# What a Small Helical Face Asks of a Nanobody

Let me begin with a single phenylalanine. It sat on a helix of our target, the only phenylalanine, tyrosine or tryptophan in the site, with isoleucines nearby and charged residues around them. Keep it in mind as we go.

The target was an orphan protein from Pseudoalteromonas tunicata, and the stretch shown may be only one of its domains. Target sequence: MSIAMASVMFCFNNLNKLQALTLQREVQSARYLQQNSTTQSPALFSGQIPLYEGQIDDIISFFIKQQLSVEQCQIVISGQKLQSSDGSTEPTVLPVPNIVNHMLKHIDCTLIIER

The binder was a nanobody. Starting sequence: QVQLQESGGGTVQPGGSLKLSCSAAPEFTLSRHPVGWFRQAPGQEREFVAGIFSSSDKTYYADSVKGRFTISRDNAMNAVYLQMNSVKAEDTAVYYCAAPVSRRERSGPSPSWYWGQGTQVTVSS

Predicted structure:
């Protein structure tokens, strides 16, 4: 059994620039990245928020105020040990962090496991 | 299908008060969802008015209504309310309540948010 260490991010996709700036102002530790090619208009942004208990209310507030869809939201779990280093086909065990379950009770979004 | 229903709209004089209600069928538990009130005046885009969290009683408001409107929840009645005080002419609009639809509550191509049909509020002397 391999024990994975993981970080957890909450992401809002397909934000316009004003929404991305608002997210950074209203949600502690939020950052944003441009999603699409700079030759495409309009520019779309991914808002990225390290997920911990203290941010859940602010994330939900932003979600409501901006009328975002659940499809724009995702939880991303990534970690150094999510891949087997020995090439084995043995499954990796990832205990689901409680913060993920707590967030999903409010916004039932996609869960992505990043390797 | 509509799972949210607004009520309580009507005509009110400037400076008066009105209370709107948002209710849902029992299978849609409002206390487990964030809920927002929105409004749309003729010729304008829909705008946010007030919201309440599912995990707490924390509330937040658009600047234009802060101090005048209060959102609240009654879990026993499966309802969310918008108390409108000190109303102004610019508060005239159709008011909607809305809540996000979880993946477990959707079947087929359903919308991301459920909206009520709206209730008209008219502020006139």
């Amino acid at each position: 059994m391999s024990i994975a260490m993981a970080s957890v991010m909450f992401c809002f996709n397909n934000l316009n620039k004003l929404q991305a700036l608002t997210l950074q102002r209203e949600v502690q530790s939020a950052r944003y990245l441009q999603q699409n090619s700079t030759t495409q208009s309009p520019a779309l942004f991914s808002g990225q928020i390290p997920l911990y208990e203290g941010q859940i209310d602010d994330i939900i507030s932003f979600f409501i105020k901006q009328q975002l869809s659940v499809e724009q939201c995702q939880i991303v779990i990534s970690g150094q040990k999510l891949q087997s280093s020995d090439g084995s086909t043995e499954p990796t065990v990832l205990p689901v962090p409680n913060i993920v379950n707590h967030m999903l009770k409010h916004i039932d979004c996609t869960l992505i496991i990043e390797r | 299908q509509v799972q949210l229903q607004e009520s309580g709209g009507g005509t009110v004089q400037p400076g008066g008060s009105l209370k709107l209600s948002c209710s849902a069928a029992p299978e849609f538990t409002l206390s487990r969802h964030p809920v927002g009130w929105f409004r749309q005046a003729p010729g304008q885009e829909r705008e946010f008015v007030a919201g309440i969290f599912s995990s707490s009683d924390k509330t937040y408001y658009a600047d234009s209504v802060k101090g005048r409107f209060t959102i609240s929840r009654d879990n026993a009645m499966n309802a969310v309310y918008l108390q409108m005080n000190s109303v102004k002419a610019e508060d005239t609009a159709v008011y909607y309540c809305a809540a996000p639809v979880s993946r477990r509550e959707r079947s087929g191509p359903s919308p991301s948010w459920y909206w009520g049909q709206g209730t008209q509020v008219t502020v006139s002397s």

Residues were numbered straight along each chain. That phenylalanine was Phe63. Its helical neighbors included Ile56, Asp57, Ile60, Ile64, Val70 and Glu71, with Lys105 and His106 on another helix and Gln67 to Ser69 in a loop.

Every structure and outcome here is a structure prediction model's opinion of the interface, and nothing was measured at the bench. Each candidate was compared with the running best, which changed only when a candidate was predicted to beat it.

## 1. V35L

What happened to predicted binding with V35L was that it stayed put, so the start remained the running best. Position 35 lies in CDR1. The model could not place the starting binder dependably, so Val35 had no contacts we could trust. Leu35 only grazed the target's Ile64. One greasy side chain had replaced another, which may be why little changed.

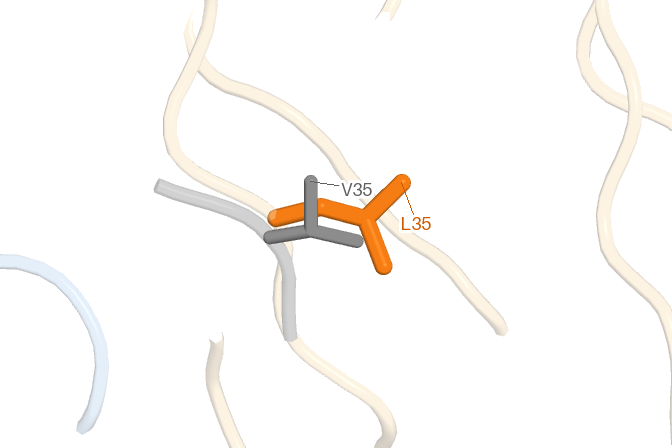
V35L in close-up, with the old side chain gray and the new one orange; no target residue (blue) was near enough to be drawn. Throughout, dashed lines are the polar contacts of just the one model drawn; the discussion ignores those that don't recur across predictions.

## 2. G36W

Put G36W into this binder, and predicted binding to the target went down; the substitution was dropped. Gly36, also in CDR1, has no side chain, and tryptophan has the largest of all. Neither version was placed reliably, so the contacts could not explain the loss. Sheer bulk is a reasonable suspect.

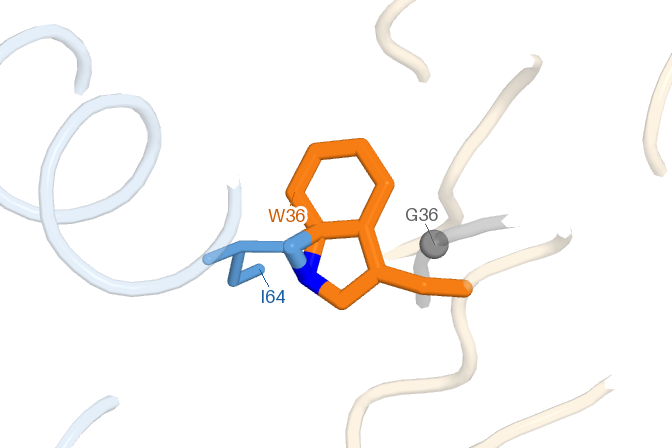
G36W in close-up, with the target's Ile64 drawn.

## 3. P34R/S112I

Modeling suggested that, upon P34R/S112I, the binder lost affinity for the target, and the running best stood. Position 34 is in CDR1 and position 112 in CDR3. Arginine brought length and charge to the first, isoleucine brought grease to the second. With no trustworthy placement before or after, we could not say which substitution did the harm.

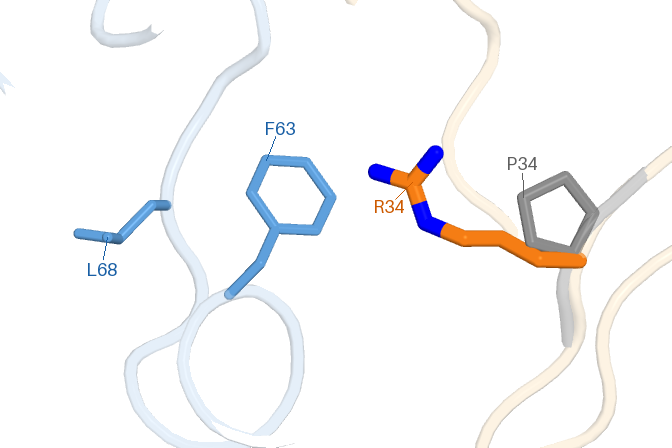
P34R in close-up, with the old binder laid onto the new pose and the target's Phe63 and Leu68 drawn.

## 4. S112P

What happened with S112P, by prediction, was no real change in binding, and it was not carried forward. Here position 112 in CDR3 was altered alone. Ser112 had no dependable contact in the unsettled starting pose, while Pro112 packed against the target's Ser69. That small contact evidently brought no predicted gain.

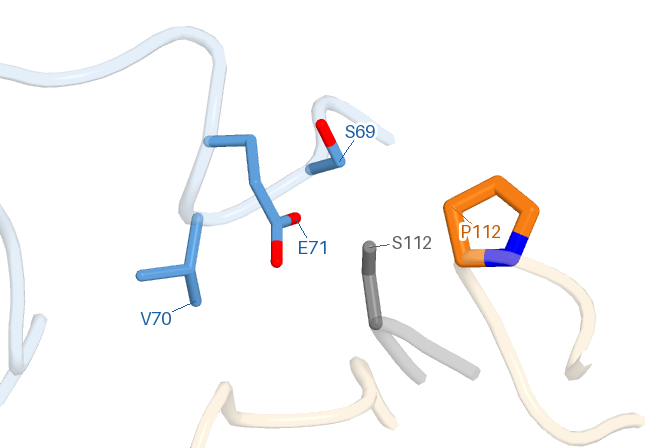
S112P in close-up, with the target's Ser69, Val70 and Glu71 drawn.

## 5. S56L

With S56L in this binder, predicted binding to the target stayed put, and the running best was kept. Position 56 is in CDR2. Leucine swapped a small polar side chain for a larger greasy one, but neither was placed with any certainty. The contacts gave us no explanation.

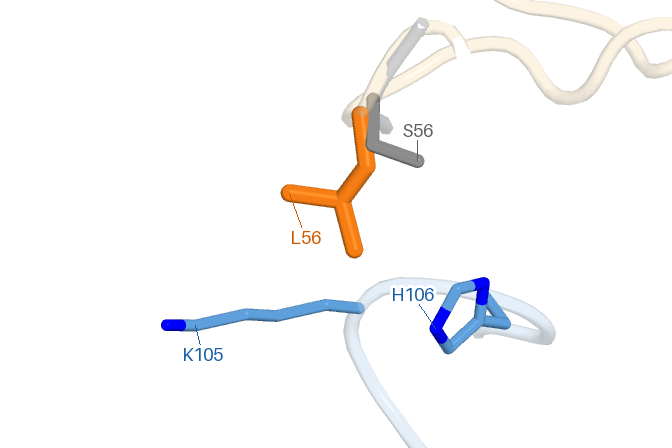
S56L in close-up, with the old binder laid onto the new pose and the target's Lys105 and His106 drawn.

## 6. V101D

Modeling suggested that, upon V101D, the binder retained its affinity for the target; the candidate was set aside. Val101 sits in CDR3, and its starting contacts were unresolved. Asp101 made only glancing contact with the target's Val70. A charged side chain has little to offer a greasy one, so the lack of gain was unsurprising.

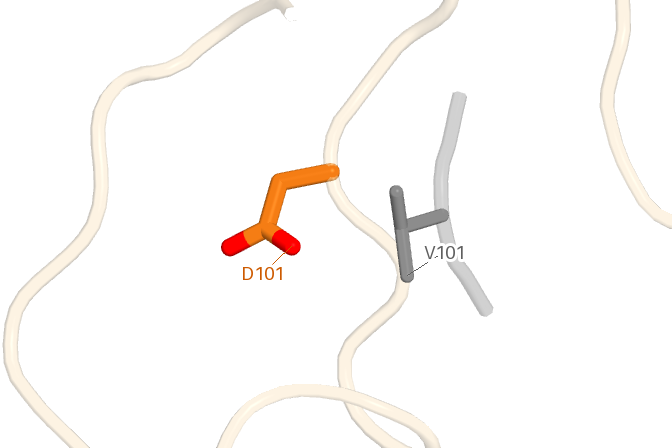
V101D in close-up, with no target residue near enough to be drawn.

## 7. P100E/V101I

What happened to predicted binding with P100E/V101I was that it held level, and neither substitution was carried forward. These are neighbors in CDR3. Glutamate added negative charge at position 100, while isoleucine kept position 101 greasy. Neither had a dependable placement, so any opposing effects would have been hidden from us.

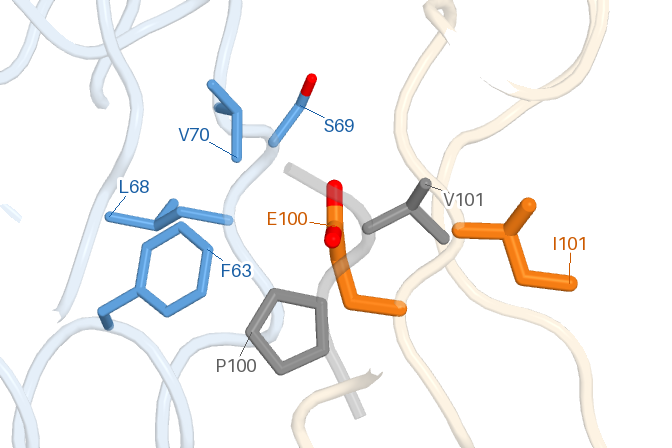
P100E and V101I in close-up, with the target's Phe63, Leu68, Ser69 and Val70 drawn.

## 8. P34Y/V35L

Make P34Y/V35L in this binder, and predicted binding to the target went down, so the start stayed in place. Both positions are in CDR1. V35L alone had been predicted neutral, which cast suspicion on Tyr34, though the pair could have acted together. No reliable contacts were available to settle it.

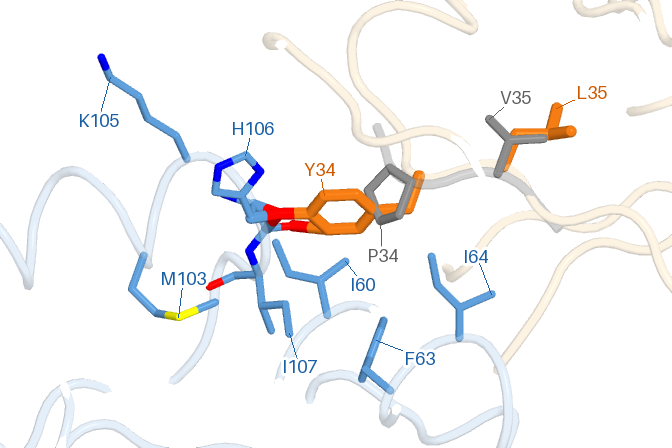
P34Y and V35L in close-up, with target residues including Ile60, Phe63, Ile64 and His106 drawn.

## 9. R32T/I52L

Modeling suggested that, upon R32T/I52L, the binder kept its affinity for the target, and the running best was unchanged. Arg32 is in CDR1 and Ile52 in CDR2. Their starting contacts were unclear; afterward, neither Thr32 nor Leu52 held any lasting contact with the target. That fits a neutral result.

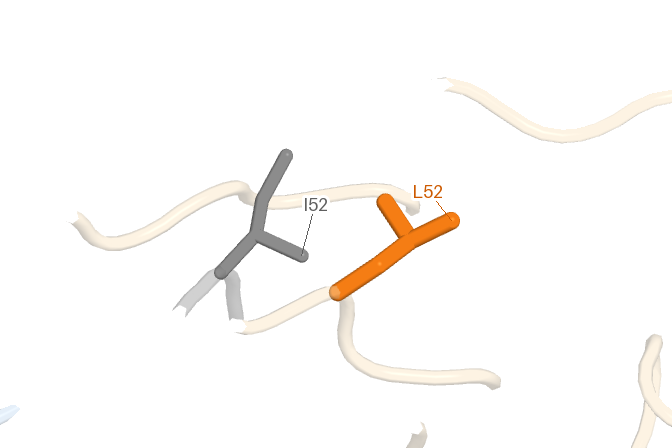
I52L in close-up, with no target residue near enough to be drawn.

## 10. G36F/R106H

What happened with G36F/R106H was that predicted binding went down, and the pair was dropped. Position 36 in CDR1 again received a large aromatic, as it had with tryptophan. Meanwhile Arg106 in CDR3 gave way to the shorter histidine. The poses were unsettled and the two effects could not be separated, but bulk at position 36 was again a suspect.

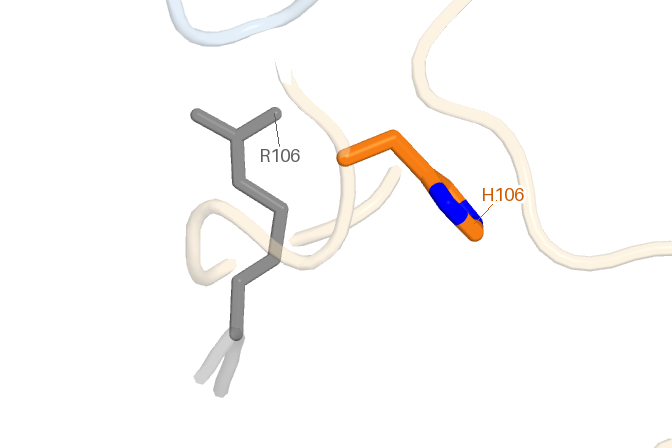
R106H in close-up, with the old binder laid onto the new pose and no target residue near enough to be drawn.

## 11. P100R

With P100R in this binder, predicted binding to the target went down, and the running best held. Position 100 in CDR3 went from a compact, uncharged proline to a long, positive arginine. P100E/V101I had been predicted neutral, so charge by itself was a poor explanation. The unresolved contacts offered no better one.

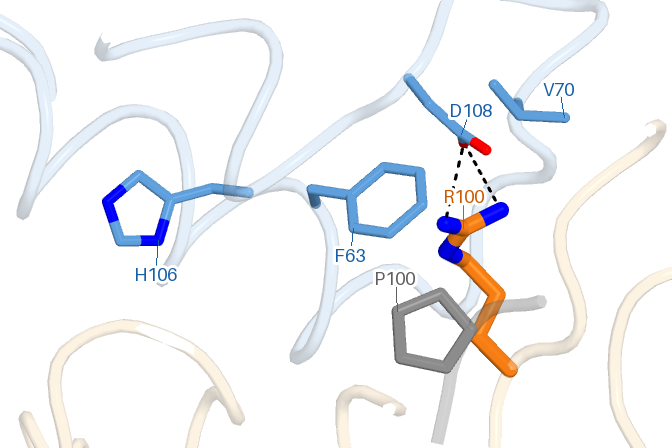
P100R in close-up, with the target's Phe63, Val70, His106 and Asp108 drawn.

## 12. T29L

Modeling suggested that, upon T29L, the binder retained its affinity for the target, and Thr29 stayed. This position is in CDR1. The starting pose told us nothing firm about Thr29, and Leu29 found no lasting contact with the target. A greasier side chain away from any partner would be expected to add little.

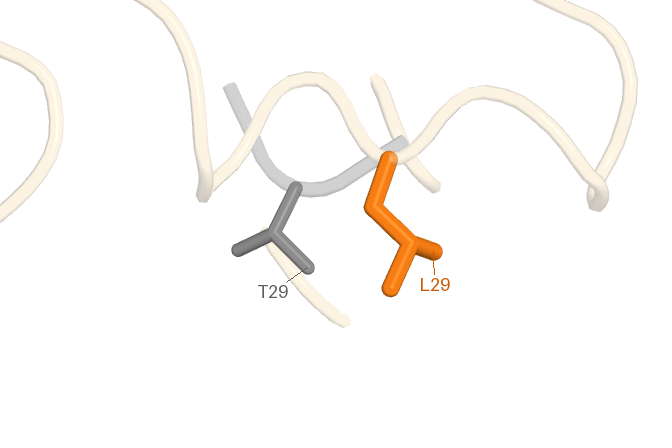
T29L in close-up, with no target residue near enough to be drawn.

## 13. P34I

What happened to predicted binding with P34I was that it went up by a large margin, and Ile34 was carried into the new running best. In CDR1, Pro34 had offered no dependable contacts. Ile34 packed on the target's Phe63, Ile64 and His106. A greasy, uncharged side chain probably suited this largely greasy patch.

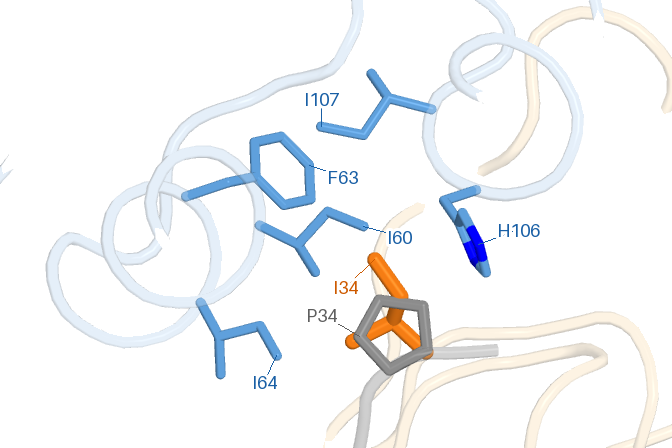
P34I in close-up, with the target's Ile60, Phe63, Ile64, His106 and Ile107 drawn.

## 14. F53R

Make F53R in this binder as well, and predicted binding to the target went up, again by a large margin; Arg53 joined the running best. In CDR2, Phe53 had packed on the target's Ile60, Ile64 and His106. Arg53 kept Ile60 and His106 and added a salt bridge with Asp57. The binder's Tyr60 also gained packing on target Ile60 and Ile64. Opposite charges meeting at Asp57 likely helped.

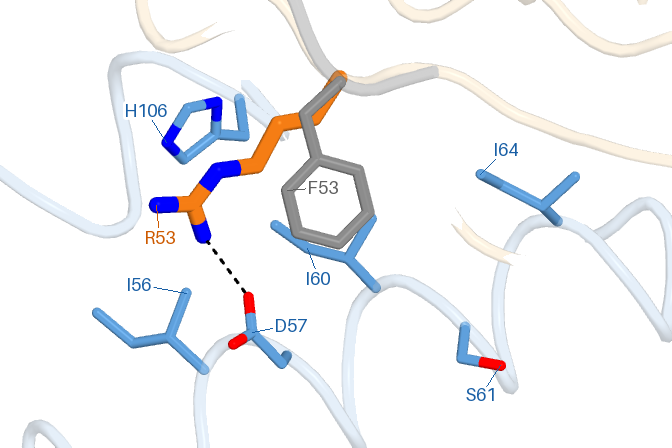
F53R in close-up, with target residues including Asp57, Ile60, Ile64 and His106 drawn.

## 15. K58R/R106N

Modeling suggested that, upon K58R/R106N, the binder retained its affinity for the target, so neither was kept. In CDR2, Arg58 preserved Lys58's packing and salt bridge with the target's Asp57. In CDR3, Arg106 had packed on Glu71 and formed a salt bridge with it; Asn106 still packed there but offered a hydrogen bond instead. Keeping a polar partner for Glu71 may have limited the cost.

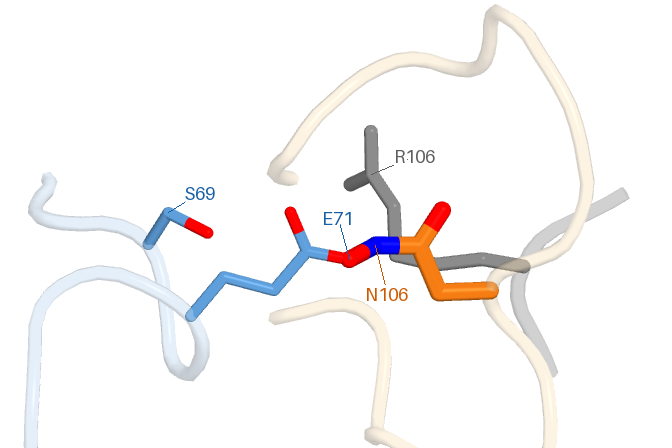
R106N in close-up, with the target's Ser69 and Glu71 drawn.

## 16. V35M

What happened with V35M was that predicted binding stayed put, and Val35 was retained. Now that the pose was resolved, Val35 in CDR1 showed no lasting contact with the target. Met35 merely brushed Ile64. The longer greasy side chain gained too little contact to matter much.

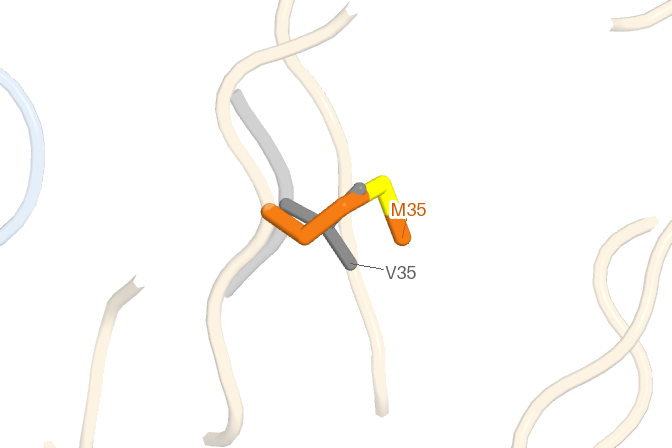
V35M in close-up, with no target residue near enough to be drawn.

## 17. S54I

With S54I in this binder, predicted binding to the target went down, and Ser54 stayed. In CDR2, Ser54's side chain had hydrogen-bonded to the backbone of the target's Lys105. Ser54 had also hydrogen-bonded to His106, including through its own backbone. Ile54 held no lasting contact. Isoleucine's side chain cannot hydrogen-bond, which probably explains much of the loss.

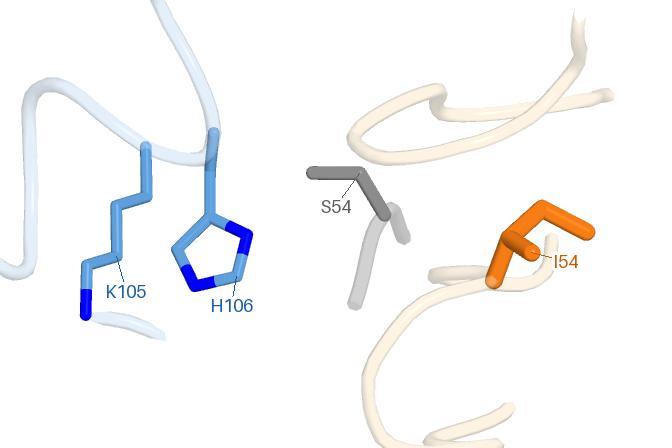
S54I in close-up, with the target's Lys105 and His106 drawn.

## 18. S56G/K58S

Modeling suggested that, upon S56G/K58S, the binder gained affinity for the target, a plain improvement, and both substitutions entered the running best. Both lie in CDR2. Neither Ser56 nor Gly56 held a lasting target contact. Lys58 had packed on Asp57 and formed a salt bridge with it, whereas Ser58 made only a hydrogen bond. Those contacts did not explain the gain, nor could it be assigned to either substitution.

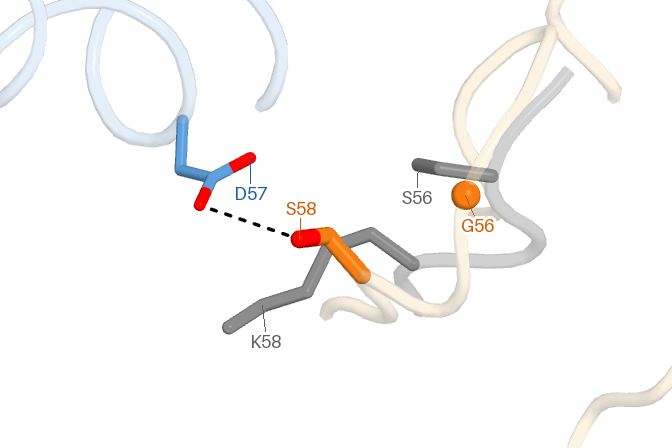
K58S and S56G in close-up, with the target's Asp57 drawn.

## 19. S55Y

What happened to predicted binding with S55Y was that it stayed put, and Ser55 was kept. Ser55, in CDR2, had lightly touched the target's Lys105 and His106. Tyr55 packed on Lys105, but elsewhere the binder's Ile34 lost its packing on His106. The gain and the loss may have roughly offset each other.

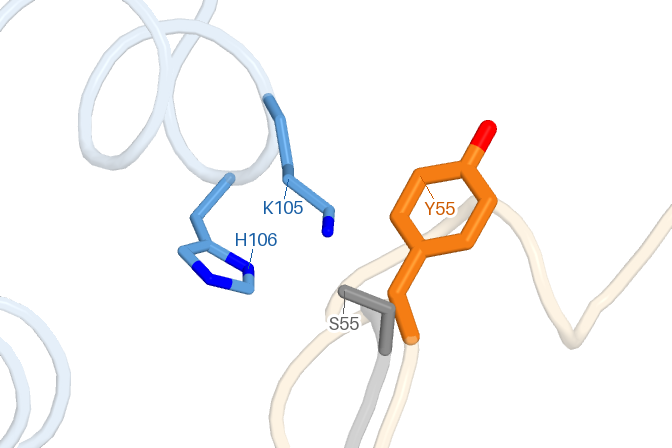
S55Y in close-up, with the target's Lys105 and His106 drawn.

## Where the Design Ended Up

The overall best was the start plus P34I, F53R, S56G and K58S, predicted to bind far better than the start, with a confidently modeled interface. Final sequence: QVQLQESGGGTVQPGGSLKLSCSAAPEFTLSRHIVGWFRQAPGQEREFVAGIRSSGDSTYYADSVKGRFTISRDNAMNAVYLQMNSVKAEDTAVYYCAAPVSRRERSGPSPSWYWGQGTQVTVSS

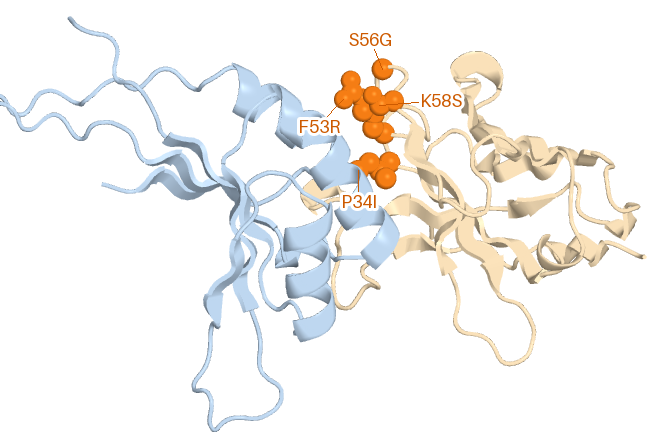
The whole final complex, with the target pale blue, the binder pale orange and the side chains that differ from the start as orange spheres.

## What This Target Wants from a Binder

Back to Phe63. The predictions favored a greasy, uncharged side chain at binder position 34, where isoleucine packed on Ile60, Phe63, Ile64 and His106. Arginine and tyrosine there appeared in losing pairs, so the case against them is suggestive only.

In CDR2, they favored arginine at 53, facing Asp57, and a small hydrogen-bonding serine at 54, facing Lys105 and His106. Ser58 and Tyr60 also hydrogen-bonded to Asp57. A second positive charge at 58 seemed dispensable, though that change came with S56G.

In CDR3, Trp113 packed on Phe63, Ile64 and Gln67 and hydrogen-bonded to the backbone of Gln67 and Leu68. It was never varied, so its importance is inferred. Arg106 paired with Glu71, and a polar asparagine was tolerated there alongside K58R. Pro100 packed on Phe63, and arginine was disfavored in its place. Framework residues Phe38, Phe48 and Trp115 added packing around Ile64, Lys65 and Gln67.

What to avoid? Tryptophan at position 36, and probably phenylalanine too, though that came with R106H. Avoid, too, a greasy replacement for Ser54. Position 35 mattered little: leucine and methionine each left predicted binding level. The broader lesson the predictions favor is to match greasy to greasy around Phe63, and to meet the charged and polar rim with partners that can answer it.